# Sequence replacements in a minibinder against a silkworm salivary peptide

The starting design is a 78-residue minibinder that lays its first strand alongside a strand of its target, the salivary secreted peptide of Bombyx mori.

Target sequence: MKLILFVLAVTAVVSANEEANVKSSRRSELNLGFISFQDRLLLRRYVTRTSSSTSWSYFFWHQEPFGTRITAIRARESGISQSPTVRVFSGGVGFNTVNIEFRNAPGRGYRYQLEIWGR

Starting design: EEEADFSGMSKNQAKAFKAMMKVGKKSGKAFQGSMLAPADDEDSEPEFSLDLEGASDEEIEKALEEMMEELDKLEAEQ

A model of the two together, with the target as the first chain:
């Protein structure tokens, strides 16, 4: 017997401040943090979705053991851009975990190379 | 802040995330999980996918059992 689990997480943020700074209008890609010589690649993964008439949210969680922290996150769209969105839902640089939400535009898909760096 | 609002299903999803994170933390290893949910279809059931790096089918089944136990505990505690 399988338990089918549904995930929808919504963060409500009241902003009069600097959260817009993080959104330097690159909603289709992530380029967070800085990679130094001390960092190592924690994860490299391709995240793809074929086109679909409706929009889907794909939540991807990555967690490291304590003692390791994420220093940089890169999600780069490859191929022809299809106007998807990607964002850090929680965690991220400075934490040992990150939850990333990928969402296709209706009628389209996406292809990302995701990299997570840390030390 | 995270909010999930699909009637009782949102609550189960939140519990599943907590259980999944607890299982991953208990392993002491790097851990990936994913969930796919349709944005505009309340009646559809999104597929849940759990990836533990290097995990065998037995380890995944055990993790699912632990999630079910945790869900039962949370239900009893409210």
């Amino acid at each position: 017997m399988k338990l089918i689990l549904f995930v929808l997480a919504v963060t409500a943020v009241v902003s009069a401040n600097e959260e817009a700074n993080v959104k330097s209008s690159r909603r289709s890609e992530l380029n967070l943090g800085f990679i130094s010589f001390q960092d190592r690649l924690l994860l490299r993964r391709y995240v793809t979705r074929t086109s679909s008439s409706t929009s889907w949210s794909y939540f991807f969680w990555h967690q490291e053991p304590f003692g390791t922290r994420i220093t940089a996150i890169r999600a780069r769209e490859s191929g022809i851009s299809q106007s998807p969105t990607v964002r850090v839902f929680s965690g991220g640089v400075g934490f040992n975990t990150v939850n990333i939400e990928f969402r296709n535009a209706p009628g389209r898909g996406y292809r990302y190379q995701l990299e997570i760096w840390g030390r | 802040e995270e909010e999930a609002d699909f009637s009782g299903m949102s609550k189960n999803q939140a519990k599943a995330f907590k259980a999944m994170m607890k299982v991953g933390k208990k392993s002491g290893k790097a851990f990936q999980g994913s969930m796919l949910a349709p944005a505009d279809d309340e009646d559809s059931e999104p597929e849940f996918s759990l990836d533990l790096e290097g995990a065998s089918d037995e380890e995944i089944e055990k993790a699912l059992e632990e999630m079910m136990e945790e869900l039962d505990k949370l239900e009893a505690e409210q």

Binder Phe31, Gly33, Met35, Ala37 and Ala39 form backbone hydrogen bonds with target Gln63, Trp61, Phe59, Ser57 and Ser55, respectively. All structures and binding effects described here are computed, not measured. Each round alters the parent sequence, the best design so far.

## Round 1: p.Asp5Thr and p.Pro46Lys

With p.Asp5Thr and p.Pro46Lys, the variant is predicted to bind about as tightly as the parent sequence, which stays. Loop residue Thr5 only grazes target Phe89 and Ser90, and second-strand Lys46 brushes target Val7 and Ala9. The salt bridge to target Arg45 passes from binder Asp51 to Glu53, possibly an even trade.

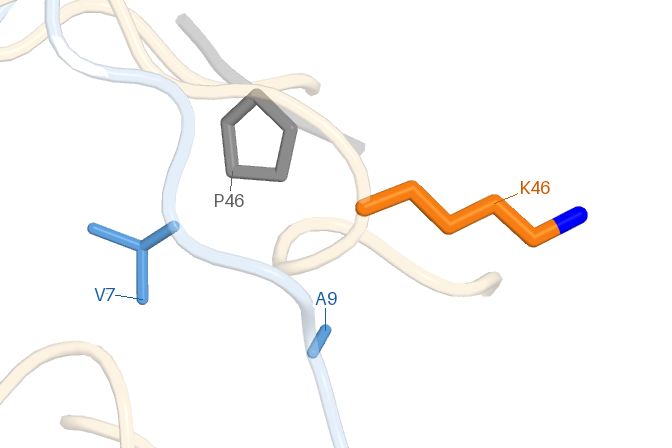
The p.Pro46Lys site near target Val7 and Ala9, with the old side chain gray, the new one orange and target residues blue. The close-ups each come from a single predicted structure, whose polar contacts are dashed; the description keeps to bonds found in a majority of the models.

## Round 2: p.Glu45Ser and p.Glu53Met

Together, p.Glu45Ser and p.Glu53Met appear inconsequential for predicted binding and are dropped. Binder loop position 45 makes no stable contact either way, and Met53 loses only a marginal one with target Leu43. Binder Asp51 releases target Arg45, while binder Phe31 gains packing against target Trp61.

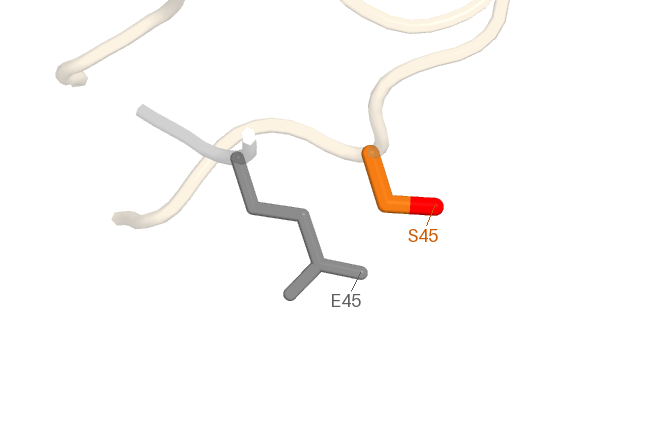
The p.Glu45Ser site, with no target residue close enough to draw.

## Round 3: p.Ala37Leu and p.Phe48Leu

As for p.Ala37Leu and p.Phe48Leu, modelled binding is essentially unaffected, and neither is kept. Binder Leu37 retains the backbone bond to target Ser57 and adds hydrophobic contact with target Phe59. In the binder's second strand, Leu48 gives up a faint contact with target Leu5.

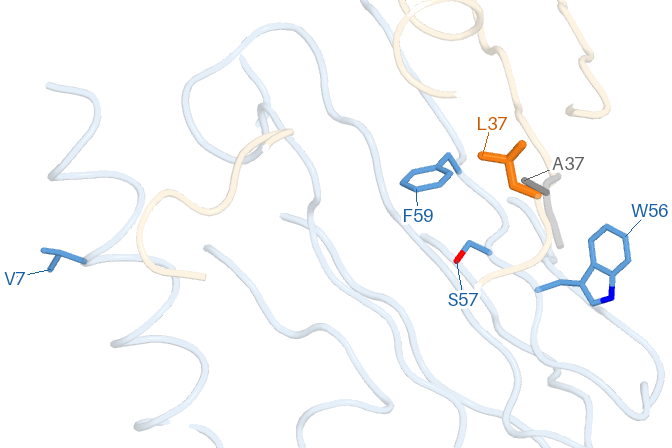
The p.Ala37Leu site with target Val7, Trp56, Ser57 and Phe59.

## Round 4: p.Ala4Ile and p.Gln32Arg

The variant carrying p.Ala4Ile and p.Gln32Arg is computed to bind about as well as the parent sequence, which remains. Binder Ile4 gives its loop a contact with target Thr97. Binder Arg32 meets target Leu43 and Phe60, but loses glutamine's hydrogen bond to target His62 and brings positive charge near target Arg45. These effects may cancel.

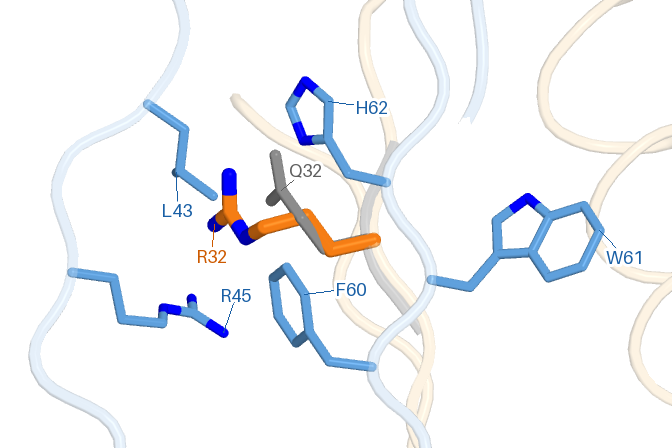
The p.Gln32Arg site with target Leu43, Arg45, Phe60 and His62.

## Round 5: p.Phe48Ser and p.Glu53Asp

The replacements p.Phe48Ser and p.Glu53Asp appear detrimental to predicted binding and are discarded. The original residues only skim target Leu5 and Leu43, respectively, and the variant cannot be placed reliably. Since leucine is tolerated at binder position 48, serine may remove useful hydrophobic bulk, but Asp53 could also be responsible.

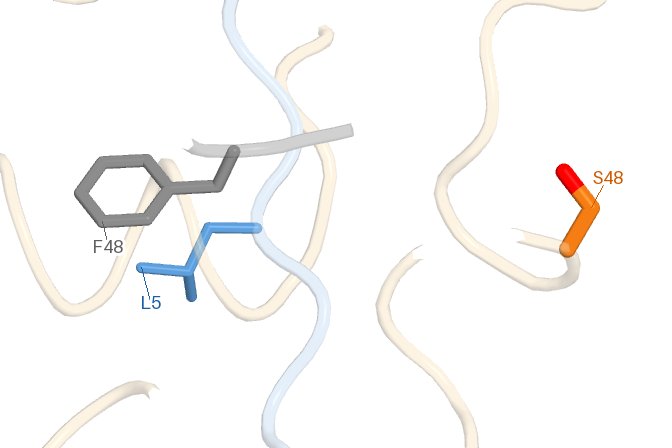
The p.Phe48Ser site, overlaid on the parent pose, with target Leu5.

## Round 6: p.Phe17Ala and p.Ala30Val

With p.Phe17Ala and p.Ala30Val, predicted binding improves, and both enter the parent sequence. In the binder's first helix, Ala17 rests against target Trp61, as phenylalanine does. Loop residue Val30 lightly touches target His62, in addition to Gln63, Glu64 and Pro65. The pose shifts, and binder Asp51 loses its salt bridge. These contacts do not clearly explain the gain.

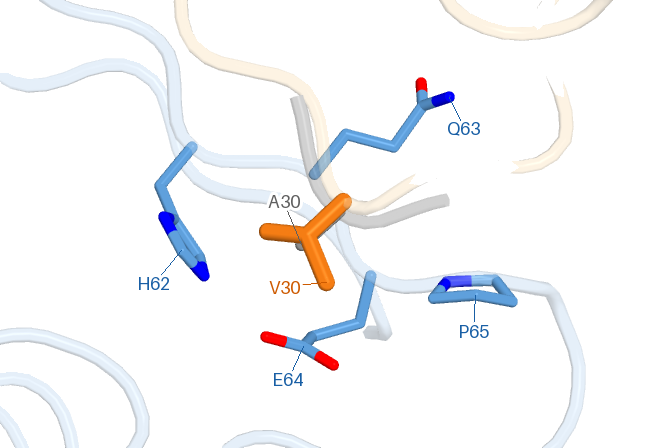
The p.Ala30Val site with target His62, Gln63, Glu64 and Pro65.

## Round 7: p.Ser34Thr and p.Asp51Glu

Introducing p.Ser34Thr and p.Asp51Glu yields a binder predicted to be tighter than the parent sequence, and both carry forward. Binder Thr34 stays against target Tyr58, and its branched side chain may favor the strand conformation. Binder position 51, previously unengaged, reaches target Lys2. Elsewhere, binder Asp5 gains a salt bridge to target Arg87 and a backbone bond to target Phe89. Neither replacement can be credited alone.

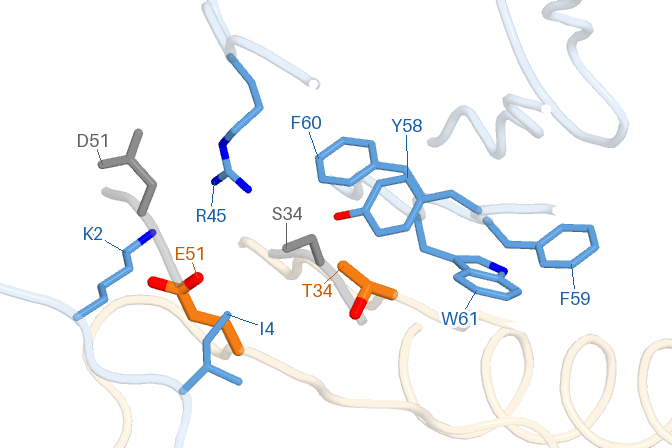
The p.Ser34Thr and p.Asp51Glu sites with target residues including Lys2, Arg45, Tyr58 and Phe60.

## Round 8: p.Met9Phe and p.Pro38Lys

The pair p.Met9Phe and p.Pro38Lys appears neutral for modelled binding and is not retained. Loop residue Phe9 covers target Phe59 and Phe89, like methionine. Binder Lys38 keeps proline's contact with target Trp56 and adds target Thr54. Largely preserved packing may explain the tolerance.

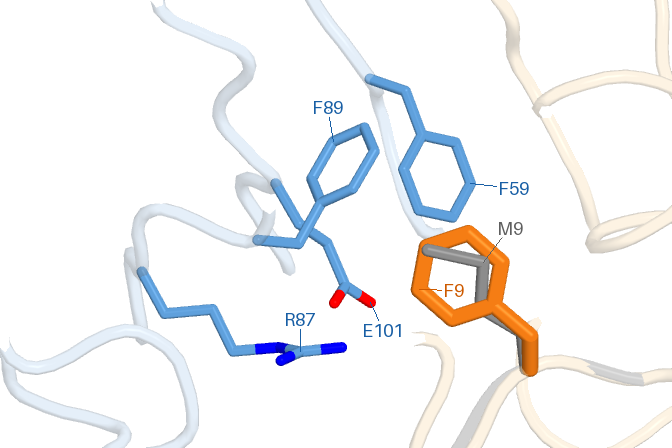
The p.Met9Phe site with target Phe59, Arg87, Phe89 and Glu101.

## Round 9: p.Asp5Val and p.Glu53Gly

Under p.Asp5Val and p.Glu53Gly, computed binding suffers, so the parent sequence stands. Binder Val5 lies against target Ser90, losing aspartate's bonds to target Arg87 and Phe89. Those bonds are absent in round 1, where threonine is tolerated. Binder position 53 remains unengaged, though glycine may loosen its loop, and several first-helix contacts disappear. Either replacement could contribute.

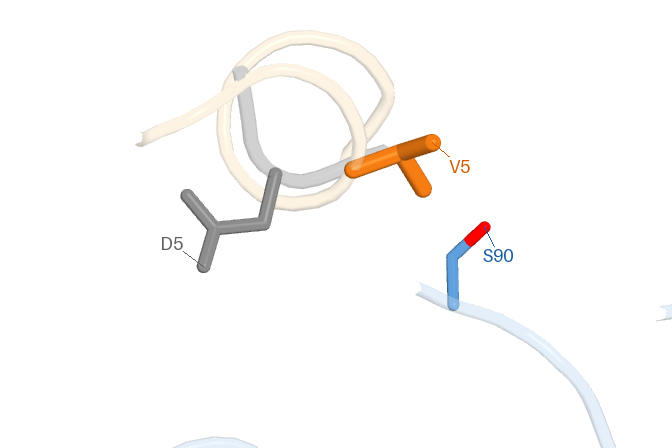
The p.Asp5Val site with target Ser90.

## Round 10: p.Ala17Met and p.Ser49Asp

Combining p.Ala17Met and p.Ser49Asp gives a binder expected to be about as tight as the parent sequence, which is kept. Binder position 17 trades target Trp61 for Phe59 and Asn99, while second-strand Asp49 loses a slight contact with target Phe6. The new packing may offset other losses, including binder Asp5's salt bridge.

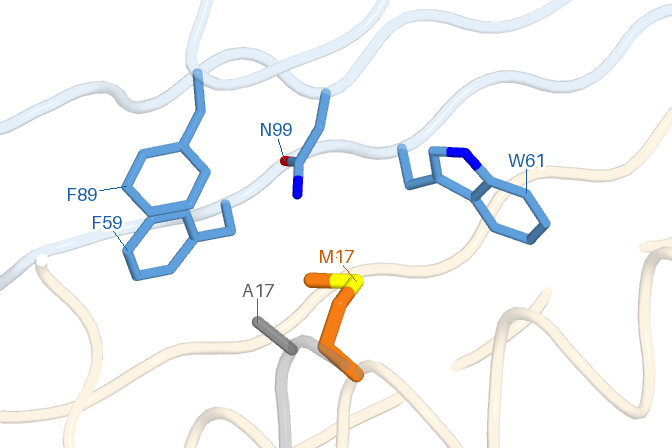
The p.Ala17Met site with target Phe59, Trp61, Phe89 and Asn99.

## Round 11: p.Ser27Arg and p.Glu53Asp

Together, p.Ser27Arg and p.Glu53Asp appear harmful to predicted binding and are dropped. First-helix Arg27 loses serine's glancing contact with target Gln63, and binder position 53 has no lasting partner before or after. Contacts explain little, although Asp53 also accompanies the decline in round 5.

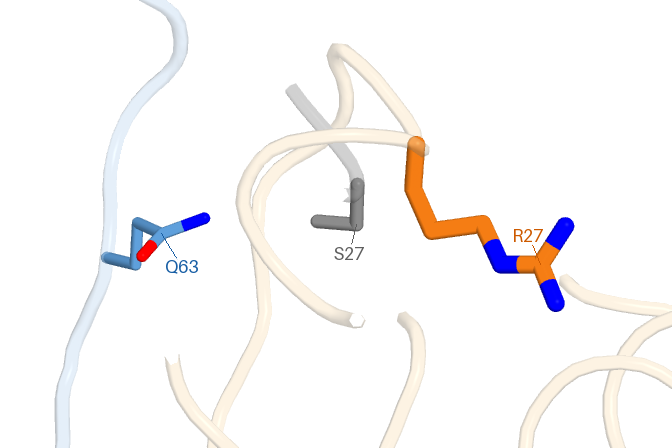
The p.Ser27Arg site with target Gln63.

## Round 12: p.Gln13Met and p.Ala39Gly

With p.Gln13Met and p.Ala39Gly, predicted binding suffers severely, and both are rejected. In the parent sequence, helical Gln13 lies against target Phe59, while Ala39 hydrogen-bonds to target Ser55 and nestles against it and target Arg103. The variant has no dependable pose. Flexible glycine may fray the end of the strand pairing, but its effect cannot be separated from that of Met13.

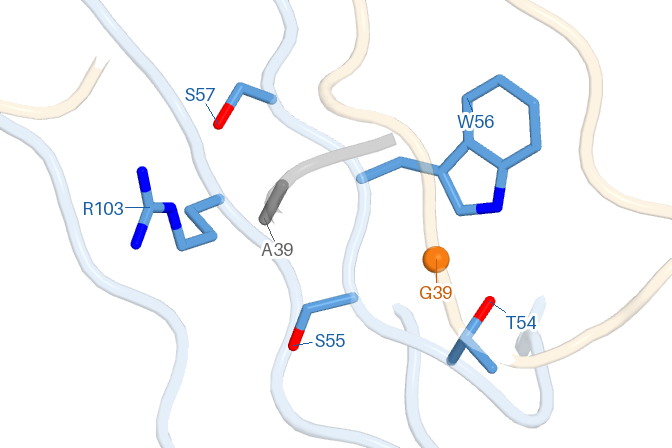
The p.Ala39Gly site, overlaid on the parent pose, with target Ser55, Trp56 and Arg103.

## Round 13: p.Glu2Ile and p.Phe31Tyr

The variant with p.Glu2Ile and p.Phe31Tyr is modelled as a looser binder than the parent sequence and is set aside. Loop residue Ile2 still contacts target Phe95. Binder Tyr31 keeps its interactions with target Gln63 and reaches target Trp61, which binder Ala17 and Met35 leave. Disturbed packing around this tryptophan is one possible cause.

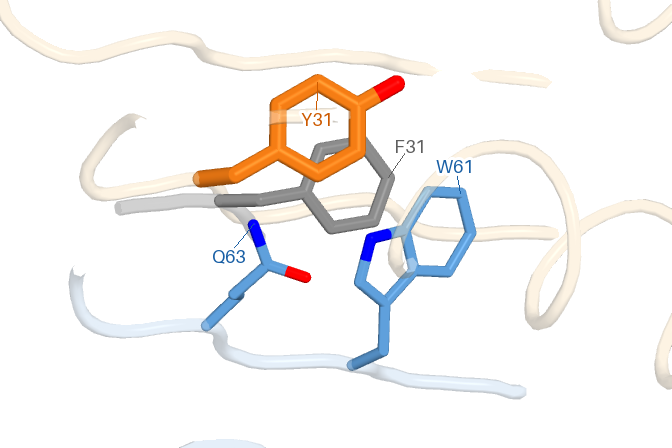
The p.Phe31Tyr site with target Trp61 and Gln63.

## Round 14: p.Lys15Val and p.Phe31Val

The replacements p.Lys15Val and p.Phe31Val appear inconsequential for computed binding and are not adopted. Binder helix position 15 stays unengaged. Like tyrosine, binder Val31 holds target Gln63 and adds target Trp61, which here loses binder Ala17 and Met20. Rearrangement around that ring is therefore not always costly, weakening the explanation for round 13.

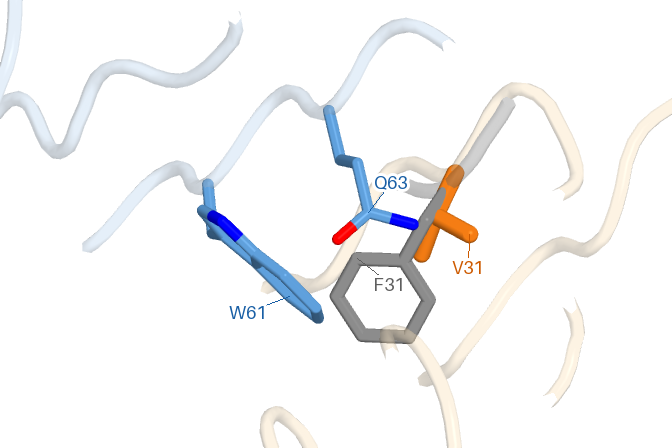
The p.Phe31Val site with target Trp61 and Gln63.

## Round 15: p.Ala37His and p.Phe48Trp

As for p.Ala37His and p.Phe48Trp, modelled binding improves, and both join the parent sequence. Binder His37 preserves the backbone bond to target Ser57, while binder position 48 exchanges packing against target Leu8 for a faint contact with target Ile4. Binder Met9 gains target Trp61 and binder Val30 gains target Glu64, although binder Asp5 loses both its bonds. The benefit may come indirectly from the shifted pose.

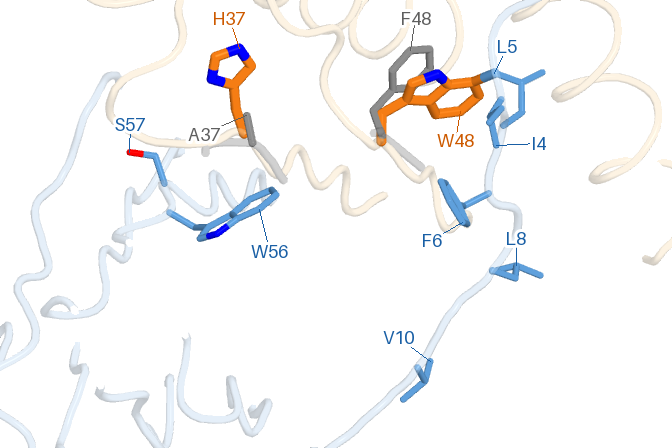
The p.Ala37His and p.Phe48Trp sites with target residues including Ile4, Leu8, Trp56 and Ser57.

## Round 16: p.Leu71Met and p.Asp72Glu

With p.Leu71Met and p.Asp72Glu, the binder is predicted to be about as tight as the parent sequence, which stays. Both positions lie in the binder's second helix without persistent target contact before or after, probably explaining the indifference.

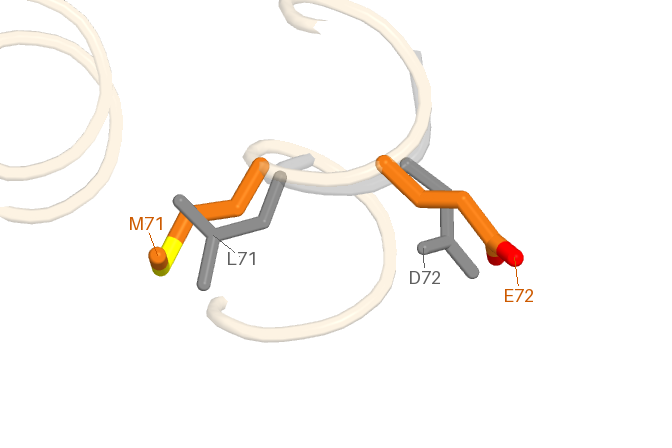
The p.Leu71Met and p.Asp72Glu sites, with no target residue close enough to draw.

## The resulting design and the target's preferences

The best design, from round 15, carries p.Phe17Ala, p.Ala30Val, p.Ser34Thr, p.Ala37His, p.Phe48Trp and p.Asp51Glu. Its predicted binding is far better than the starting design's, and its interface is modelled with confidence.

Final sequence: EEEADFSGMSKNQAKAAKAMMKVGKKSGKVFQGTMLHPADDEDSEPEWSLELEGASDEEIEKALEEMMEELDKLEAEQ

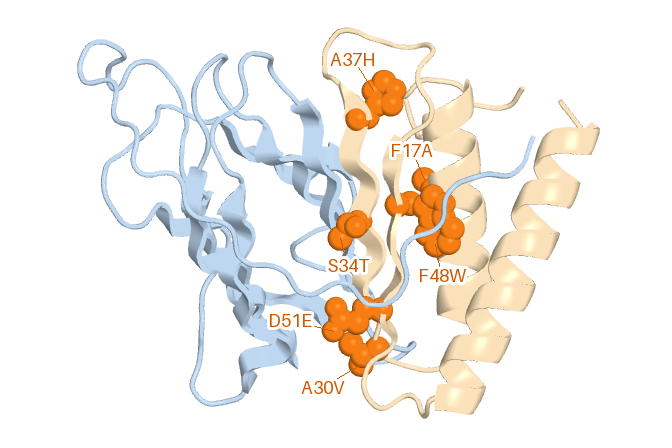
The final complex, with the target pale blue, the binder pale orange and side chains that differ from the start as orange spheres.

The predictions favor backbone pairing of binder positions 31 to 39 with target residues 55 to 63, with side chains covering the target's aromatic rings. Binder Gln32 offers a neutral hydrogen-bonding partner to target His62, and branched Thr34 meets target Tyr58 and Phe60. Nonpolar binder Leu36, Pro38 and Ala39 cover target Trp56, while binder Met9, Ala17, Met20, Met21 and Met35 surround target Trp61. Binder Val30 rests against target Glu64 and Pro65, and acidic Glu51 pairs with target Arg45. Binder position 31 accepts phenylalanine or valine, position 37 accepts varied side chains, and position 48 seems to prefer hydrophobic bulk.

Because replacements come in pairs, the cautions are tentative. The predictions most strongly disfavor binder Gly39 with Met13. They also disfavor Tyr31 with Ile2, and shortening Glu53 to aspartate or glycine alongside Ser48, Arg27 or Val5.